The target was a TPR repeat protein from Flavobacterium.

Target sequence: MKKIIFLFVMLFVGQITFAKDKDLLLKEARQFALDKDYNAAIQSYKAYVKIAKNDDLKDVYFEFANCYYKNNDSKMAVKTLKKSIKRYGLTEEDLIYNKVLDSKLSDITIAELYNDFTRLRNKYVTYQEKN

Starting minibinder sequence: SLDELLKKTIKESHKQLKKLAKENGVEYDEEEAESIMNSDESAAKQFRKFFIFALVVFKDIEEAQERRGGGRSRRRQ

Folding the sequences together gives this model.
């Protein structure tokens, strides 16, 4: 059997059982997180943010970063929040007052980014002016 | 059986997708792919999780191709 045909069969069967609907991906990501299957949750959030990249994703990025943190990957959790600052304009107030993020992750992120917020915010402003 | 077909499809798709990602300079998380395939979950659940994993890889490949074709100041050398 041609090697490429296995890849196409996988995609075709996946389309039957799993829609490209971004709302379904988000629902599934949240369900995986509730089930504490954080690896699956992370993959579903990755797919979601790539499809819905033009939406306002600040709140979703809190959920996404929290999954990395719960999966013992604080480095990726902070990196994920950095992307939200640069792309979607996440503020220090958002980090402090949100109701989704684990408070320890919020503390770690603020401490690591203490000297970087202005620089990251300027990247957001530059991004907004060009797009 | 359907289970055997699904597991064979996942295994072959893993091999081909890894190669395709490498050819396009896209990172392929082999550990995550193998974790799905080696889990004690049903073949149907393994297939669903692998499909989501593969979607991310295909989007990364698409983005890599757009940077090569859409870059204003950049040429591949």
């Amino acid at each position: 059997m041609k090697k490429i045909i296995f890849l196409f069969v996988m995609l075709f069967v996946g389309q039957i059982t799993f829609a490209k609907d971004k709302d379904l991906l988000l629902k599934e990501a949240r369900q995986f997180a509730l089930d504490k299957d954080y690896n699956a949750a992370i993959q579903s959030y990755k797919a979601y943010v790539k499809i819905a990249k033009n939406d306002d994703l600040k709140d979703v990025y809190f959920e996404f970063a929290n999954c990395y943190y719960k999966n013992n990957d604080s480095k990726m959790a902070v990196k994920t929040l950095k992307k939200s600052i640069k792309r979607y304009g996440l503020t220090e107030e958002d980090l402090i007052y949100n109701k989704v993020l684990d408070s320890k992750l919020s503390d770690i992120t603020i401490a690591e980014l203490y000297n970087d917020f202005t620089r990251l915010r300027n990247k957001y402003v530059t991004y907004q002016e060009k797009n | 059986s359907l289970d055997e077909l699904l597991k064979k499809t996942i295994k072959e798709s893993h091999k081909q997708l890894k190669k395709l990602a490498k050819e396009n300079g896209v990172e392929y998380d082999e550990e995550e792919a193998e974790s799905i395939m080696n889990s004690d979950e049903s073949a149907a659940k393994q297939f669903r999780k692998f499909f989501i994993f593969a979607l991310v890889v295909f989007k990364d490949i698409e983005e890599a191709q757009e940077r090569r074709g859409g870059g204003r100041s950049r040429r591949r050398q």

All structures and binding effects described here were computed rather than measured.

## Step 1: E41R+A54F

In predicted binding, E41R+A54F underperformed the starting design, which remained the baseline, meaning the best design so far. The mutations reversed a charge in a binder loop and enlarged a small side chain in helix 3. Neither design could be placed reliably on the target, so contacts could not explain the loss.

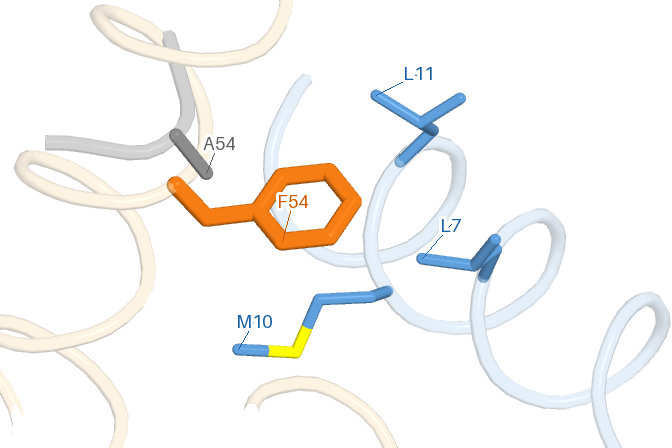
Binder A54F with target L7, M10 and L11, showing the old side chain in gray, the new one in orange and target residues in blue. Each close-up shows one of several predicted models, with close polar atoms joined by dashes; the text goes by what most predictions agree on, which may be fewer bonds.

## Step 2: K59L

Built from the starting design, K59L was predicted to be by far the stronger binder and became the baseline. The binder now had a defined position, with L59 in helix 3 resting against target K50 and I51. Leucine offered a nonpolar surface, but the larger benefit may have been removing a positive charge that target K50 would repel.

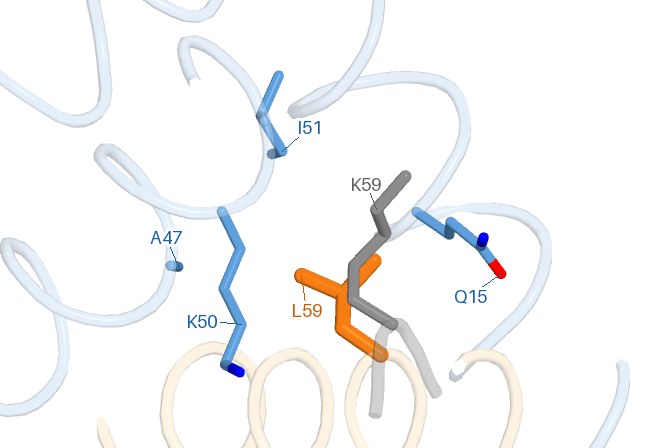
Binder K59L with target Q15, A47, K50 and I51.

## Step 3: L55N

The L55N change hurt predicted binding and was dropped. In binder helix 3, L55 had packed against target A47, whereas asparagine lay against target F18. A small polar amide was probably a poor substitute for leucine on a nonpolar surface, where burial leaves its hydrogen-bonding groups short of partners.

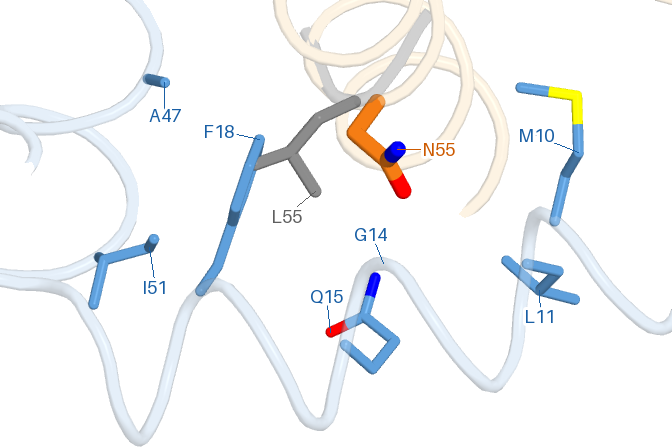
Binder L55N with target residues including Q15, F18, A47 and I51.

## Step 4: E12Y+S35R

In terms of modelled binding, E12Y+S35R was an improvement, and it became the baseline. Binder position 12, in helix 1, made no lasting target contact before or after. In helix 2, S35 had made none either, but the longer arginine lay against target N39 and hydrogen-bonded to it. Binder I52 also gained packing with target L25. The arginine's reach offered one explanation, though the paired mutations could not be credited separately here.

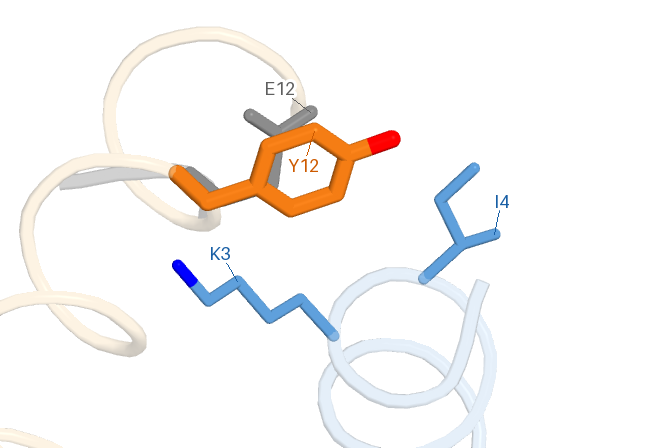
Binder E12Y with target K3 and I4.

## Step 5: D60N

D60N, in binder helix 3, left predicted binding about as it was and was not kept. A salt bridge to target K50 became a hydrogen bond, suggesting that a neutral partner sufficed. Meanwhile, binder F58 gained contact with target F12, and binder I52 lost target L25.

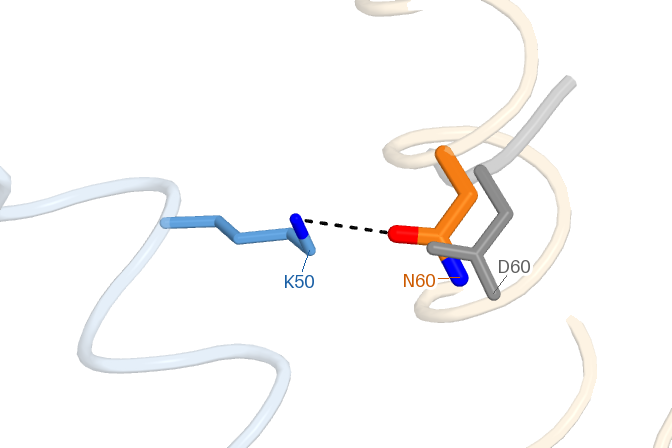
Binder D60N with target K50.

## Step 6: R35K

With R35K, the binder was expected to bind less avidly, so R35 stayed. Lysine only grazed target N39, giving up arginine's hydrogen bond and packing, and binder I52 lost target L25. Because both residues are positive, arginine's longer reach and broad guanidinium group probably mattered more than charge alone.

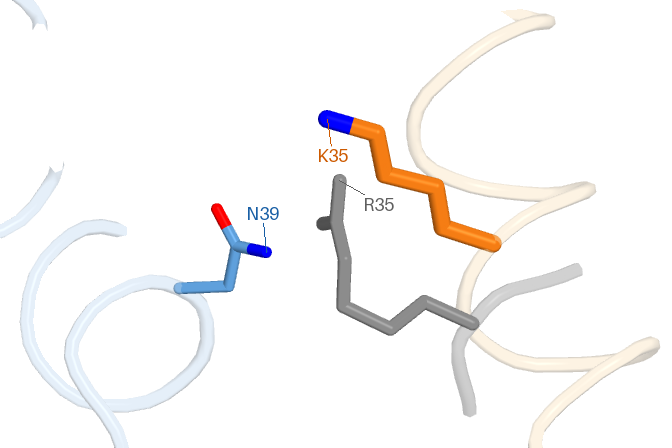
Binder R35K with target N39.

## Step 7: F53I+F58K

The predicted binding of F53I+F58K paralleled the baseline, and the pair was set aside. In binder helix 3, I53 packed against target Q43, which F53 had only brushed, and K58 reached target Q15, where F58 had lacked a steady partner. Binder D29 gained a hydrogen bond to target Q43, but binder R35 and I52 lost target N39 and L25, respectively. Gains and losses may have cancelled.

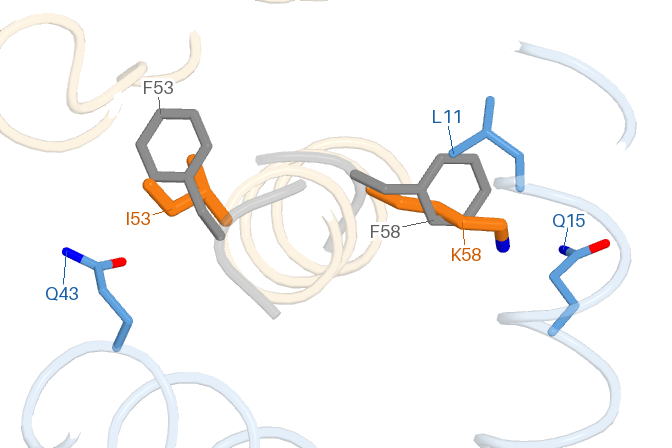
Binder F53I+F58K with target L11, Q15 and Q43.

## Step 8: F53N

Built from the same baseline, F53N was computed to bind neither more strongly nor more weakly, and was not kept. Both side chains merely skimmed target Q43, so the ring seemed dispensable. Binder E32, R35 and I52 lost packing with target Q43, N39 and L25, respectively, at no evident cost.

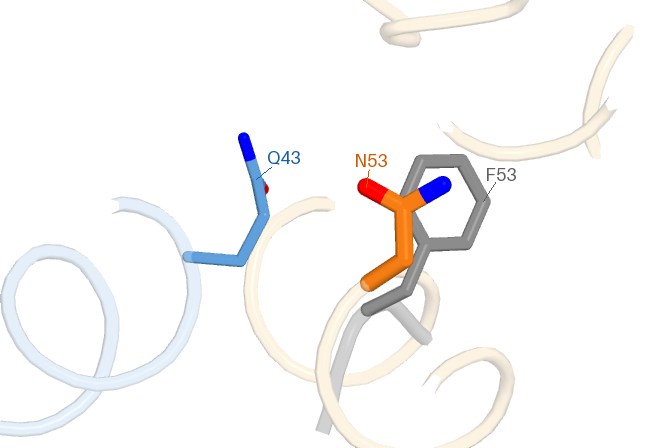
Binder F53N with target Q43.

## Step 9: F51Q

The F51Q change helped predicted binding and joined the baseline. In binder helix 3, F51 had no consistent target contact, while glutamine lightly touched target Q15 and I16. A polar side chain may have suited the interface edge better than an unengaged ring, but such faint contacts did not fully explain the gain.

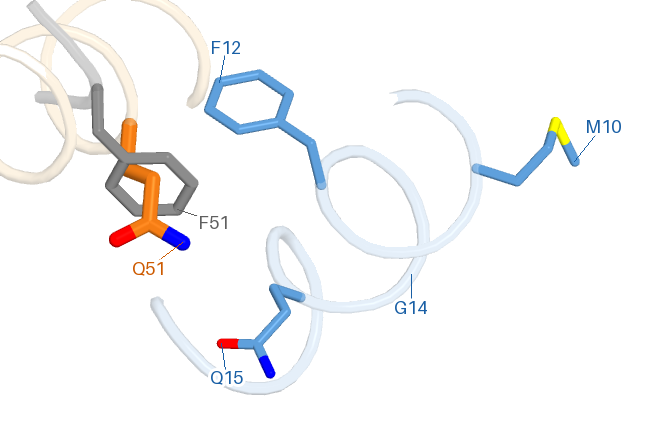
Binder F51Q with target M10, F12, G14 and Q15.

## Step 10: E62K+E63K

For modelled binding, E62K+E63K was neither a gain nor a loss, and the baseline stood. In binder helix 3, E62 had grazed target K20 and E63 had formed a salt bridge with target K50. Neither new lysine held a contact. The binder shifted, its L55 leaving target A19 while its L5, Y12 and F50 met target K3, I4 and L11, respectively. This packing may have offset the lost salt bridge.

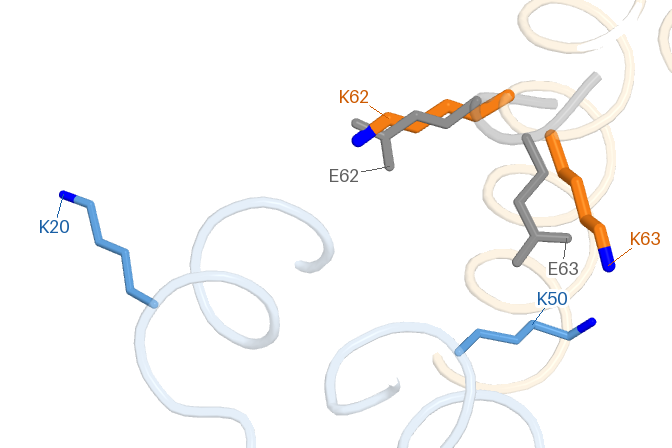
Binder E62K+E63K with target K20 and K50.

## Step 11: F50M

F50M, in binder helix 3, left computed binding essentially unchanged and was not adopted. Methionine packed against target F12 as phenylalanine had, although binder L55 lost target A19. A flexible nonpolar chain apparently served as well as an aromatic ring.

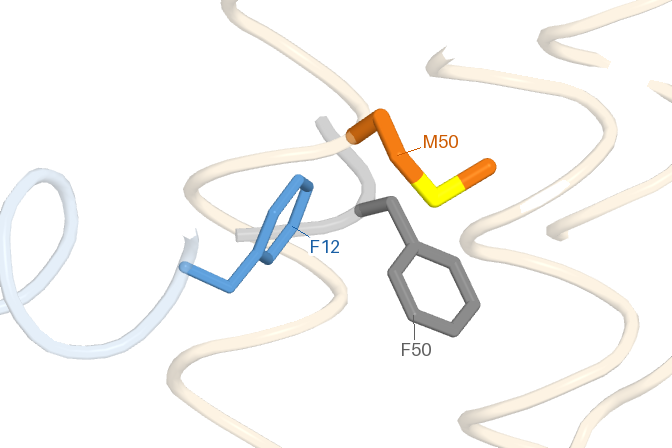
Binder F50M with target F12.

## Step 12: F58S

With F58S, the binder was expected to bind much as before, and F58 stayed. In this baseline, the ring rested on target I16. Serine made no stable contact, and binder L59 lost target A47. The neutral result suggested that the ring's packing contributed little.

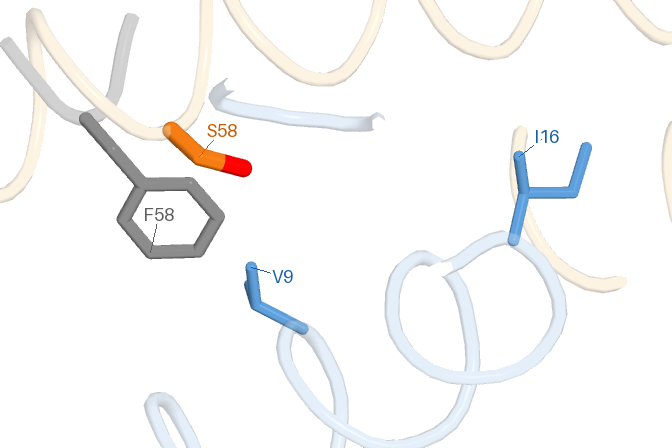
Binder F58S with target V9 and I16.

## Step 13: S13T

The S13T variant matched the baseline in predicted binding and was not carried forward. In binder helix 1, both serine and threonine lay against target F12. Binder L2 and L6 gained packing with target F8, yet neither these contacts nor the extra methyl group brought a clear benefit.

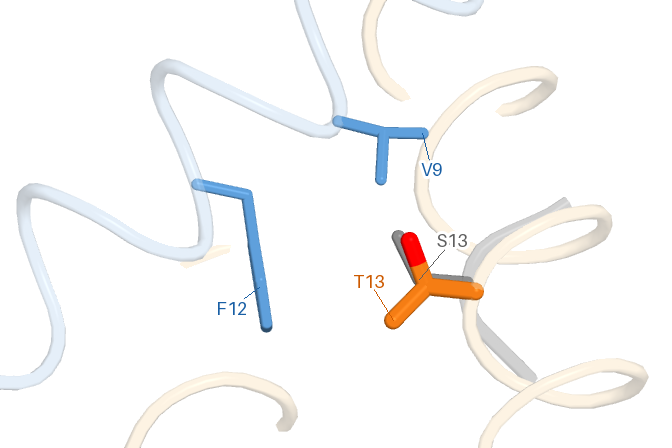
Binder S13T with target V9 and F12.

## Step 14: Y12F

Made from the baseline, Y12F was predicted to be neither a stronger nor a weaker binder, so tyrosine remained. By now binder Y12 packed against target V9, and phenylalanine did the same. The hydroxyl group therefore appeared unnecessary.

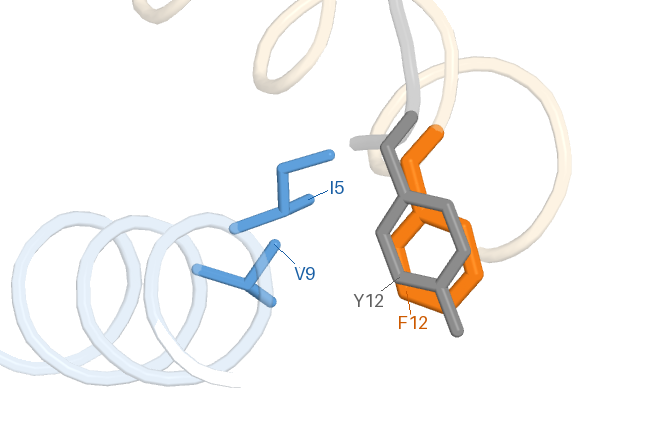
Binder Y12F with target I5 and V9.

## Step 15: V56P+F58R

The V56P+F58R change hurt modelled binding and was rejected. Binder V56 had packed against target K46 and A47, while proline met target A47 and K50. Binder position 58 traded packing with target I16 for a glancing contact with target A19. The binder shifted: its L59 lost target A47 and I51, and its L55 exchanged target L25 for I51. Proline lacks a backbone amide hydrogen and may have distorted helix 3, but its effect was not separated from the arginine's.

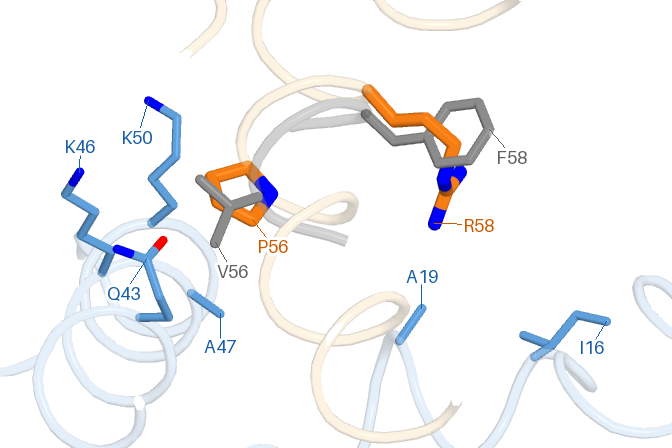
Binder V56P+F58R with target I16, A19, Q43, K46, A47 and K50.

## Step 16: L59E

In predicted binding, L59E was neither a gain nor a loss, and leucine stayed. Binder L59 had packed against target A47, K50 and I51. Glutamate kept only K50 of these but added a salt bridge to target K20, while binder L55 moved from target L25 to I51. Charge pairing apparently made up for lost packing, supporting the inference that the original lysine's positive charge had been the problem.

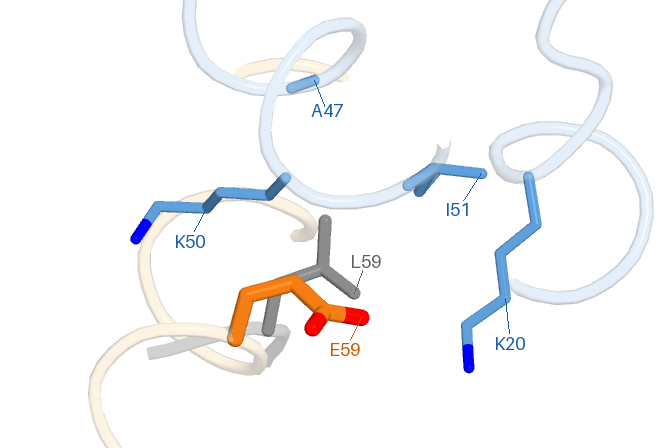
Binder L59E with target K20, A47, K50 and I51.

## Step 17: R48K

R48K, in binder helix 3, left expected binding about level and was not kept. Lysine preserved the salt bridge to target E28 and also packed against it. The binder shifted, its Y12, F50 and L55 gaining target I4, L11 and Q15, respectively, while its L55 lost target A19. Either positive residue seemed adequate opposite this acidic partner.

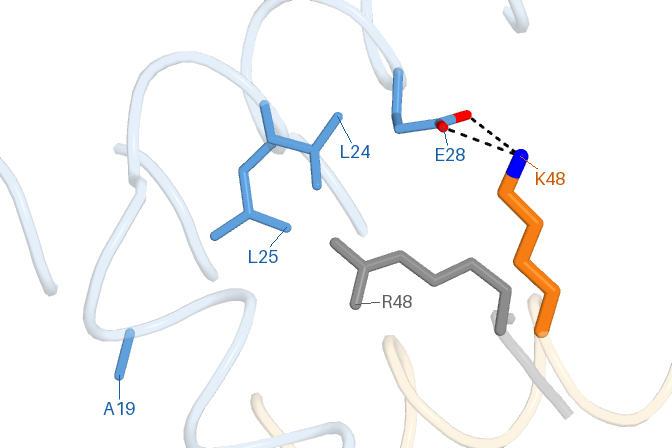
Binder R48K with target A19, L24, L25 and E28.

## The best design

The best design carried E12Y+S35R+F51Q+K59L. It had a confidently modelled interface and was predicted to bind far better than the start.

Final sequence: SLDELLKKTIKYSHKQLKKLAKENGVEYDEEEAERIMNSDESAAKQFRKFQIFALVVFLDIEEAQERRGGGRSRRRQ

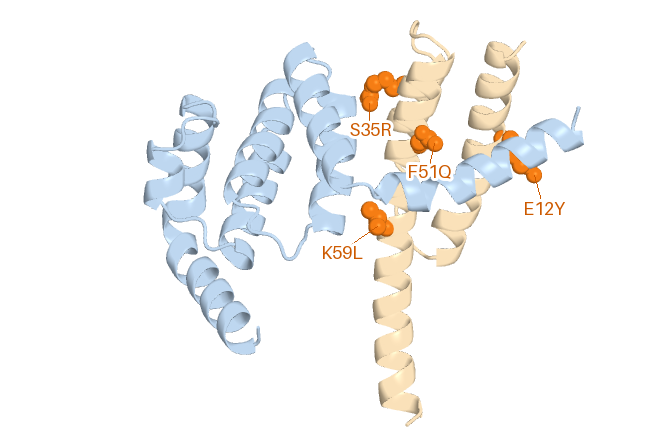
The whole final complex, with the target in pale blue, the binder in pale orange and side chains that differ from the start as orange spheres.

## What the predictions favored

Binder helix 3 carried most of the interface. Its nonpolar I52, L55, V56 and L59 covered a target surface including A19, L25, A47 and I51, while binder F50 and A54 met target F12. The predictions favored leucine over asparagine at binder position 55, leucine or glutamate at 59, and glutamine over phenylalanine at 51. Phenylalanine and methionine both served at 50.

Around this core, arginine was favored over lysine at binder position 35, facing target N39, whereas either served at 48, facing target E28. Either tyrosine or phenylalanine at binder position 12 could cover target V9. Binder positions 53 and 58 were tolerant, and the salt bridges from binder D60 and E63 to target K50 each appeared replaceable.

The predictions argued against lysine at binder position 59 and a small polar residue at 55. They also disfavored E41R+A54F and V56P+F58R, although these were tested only as pairs.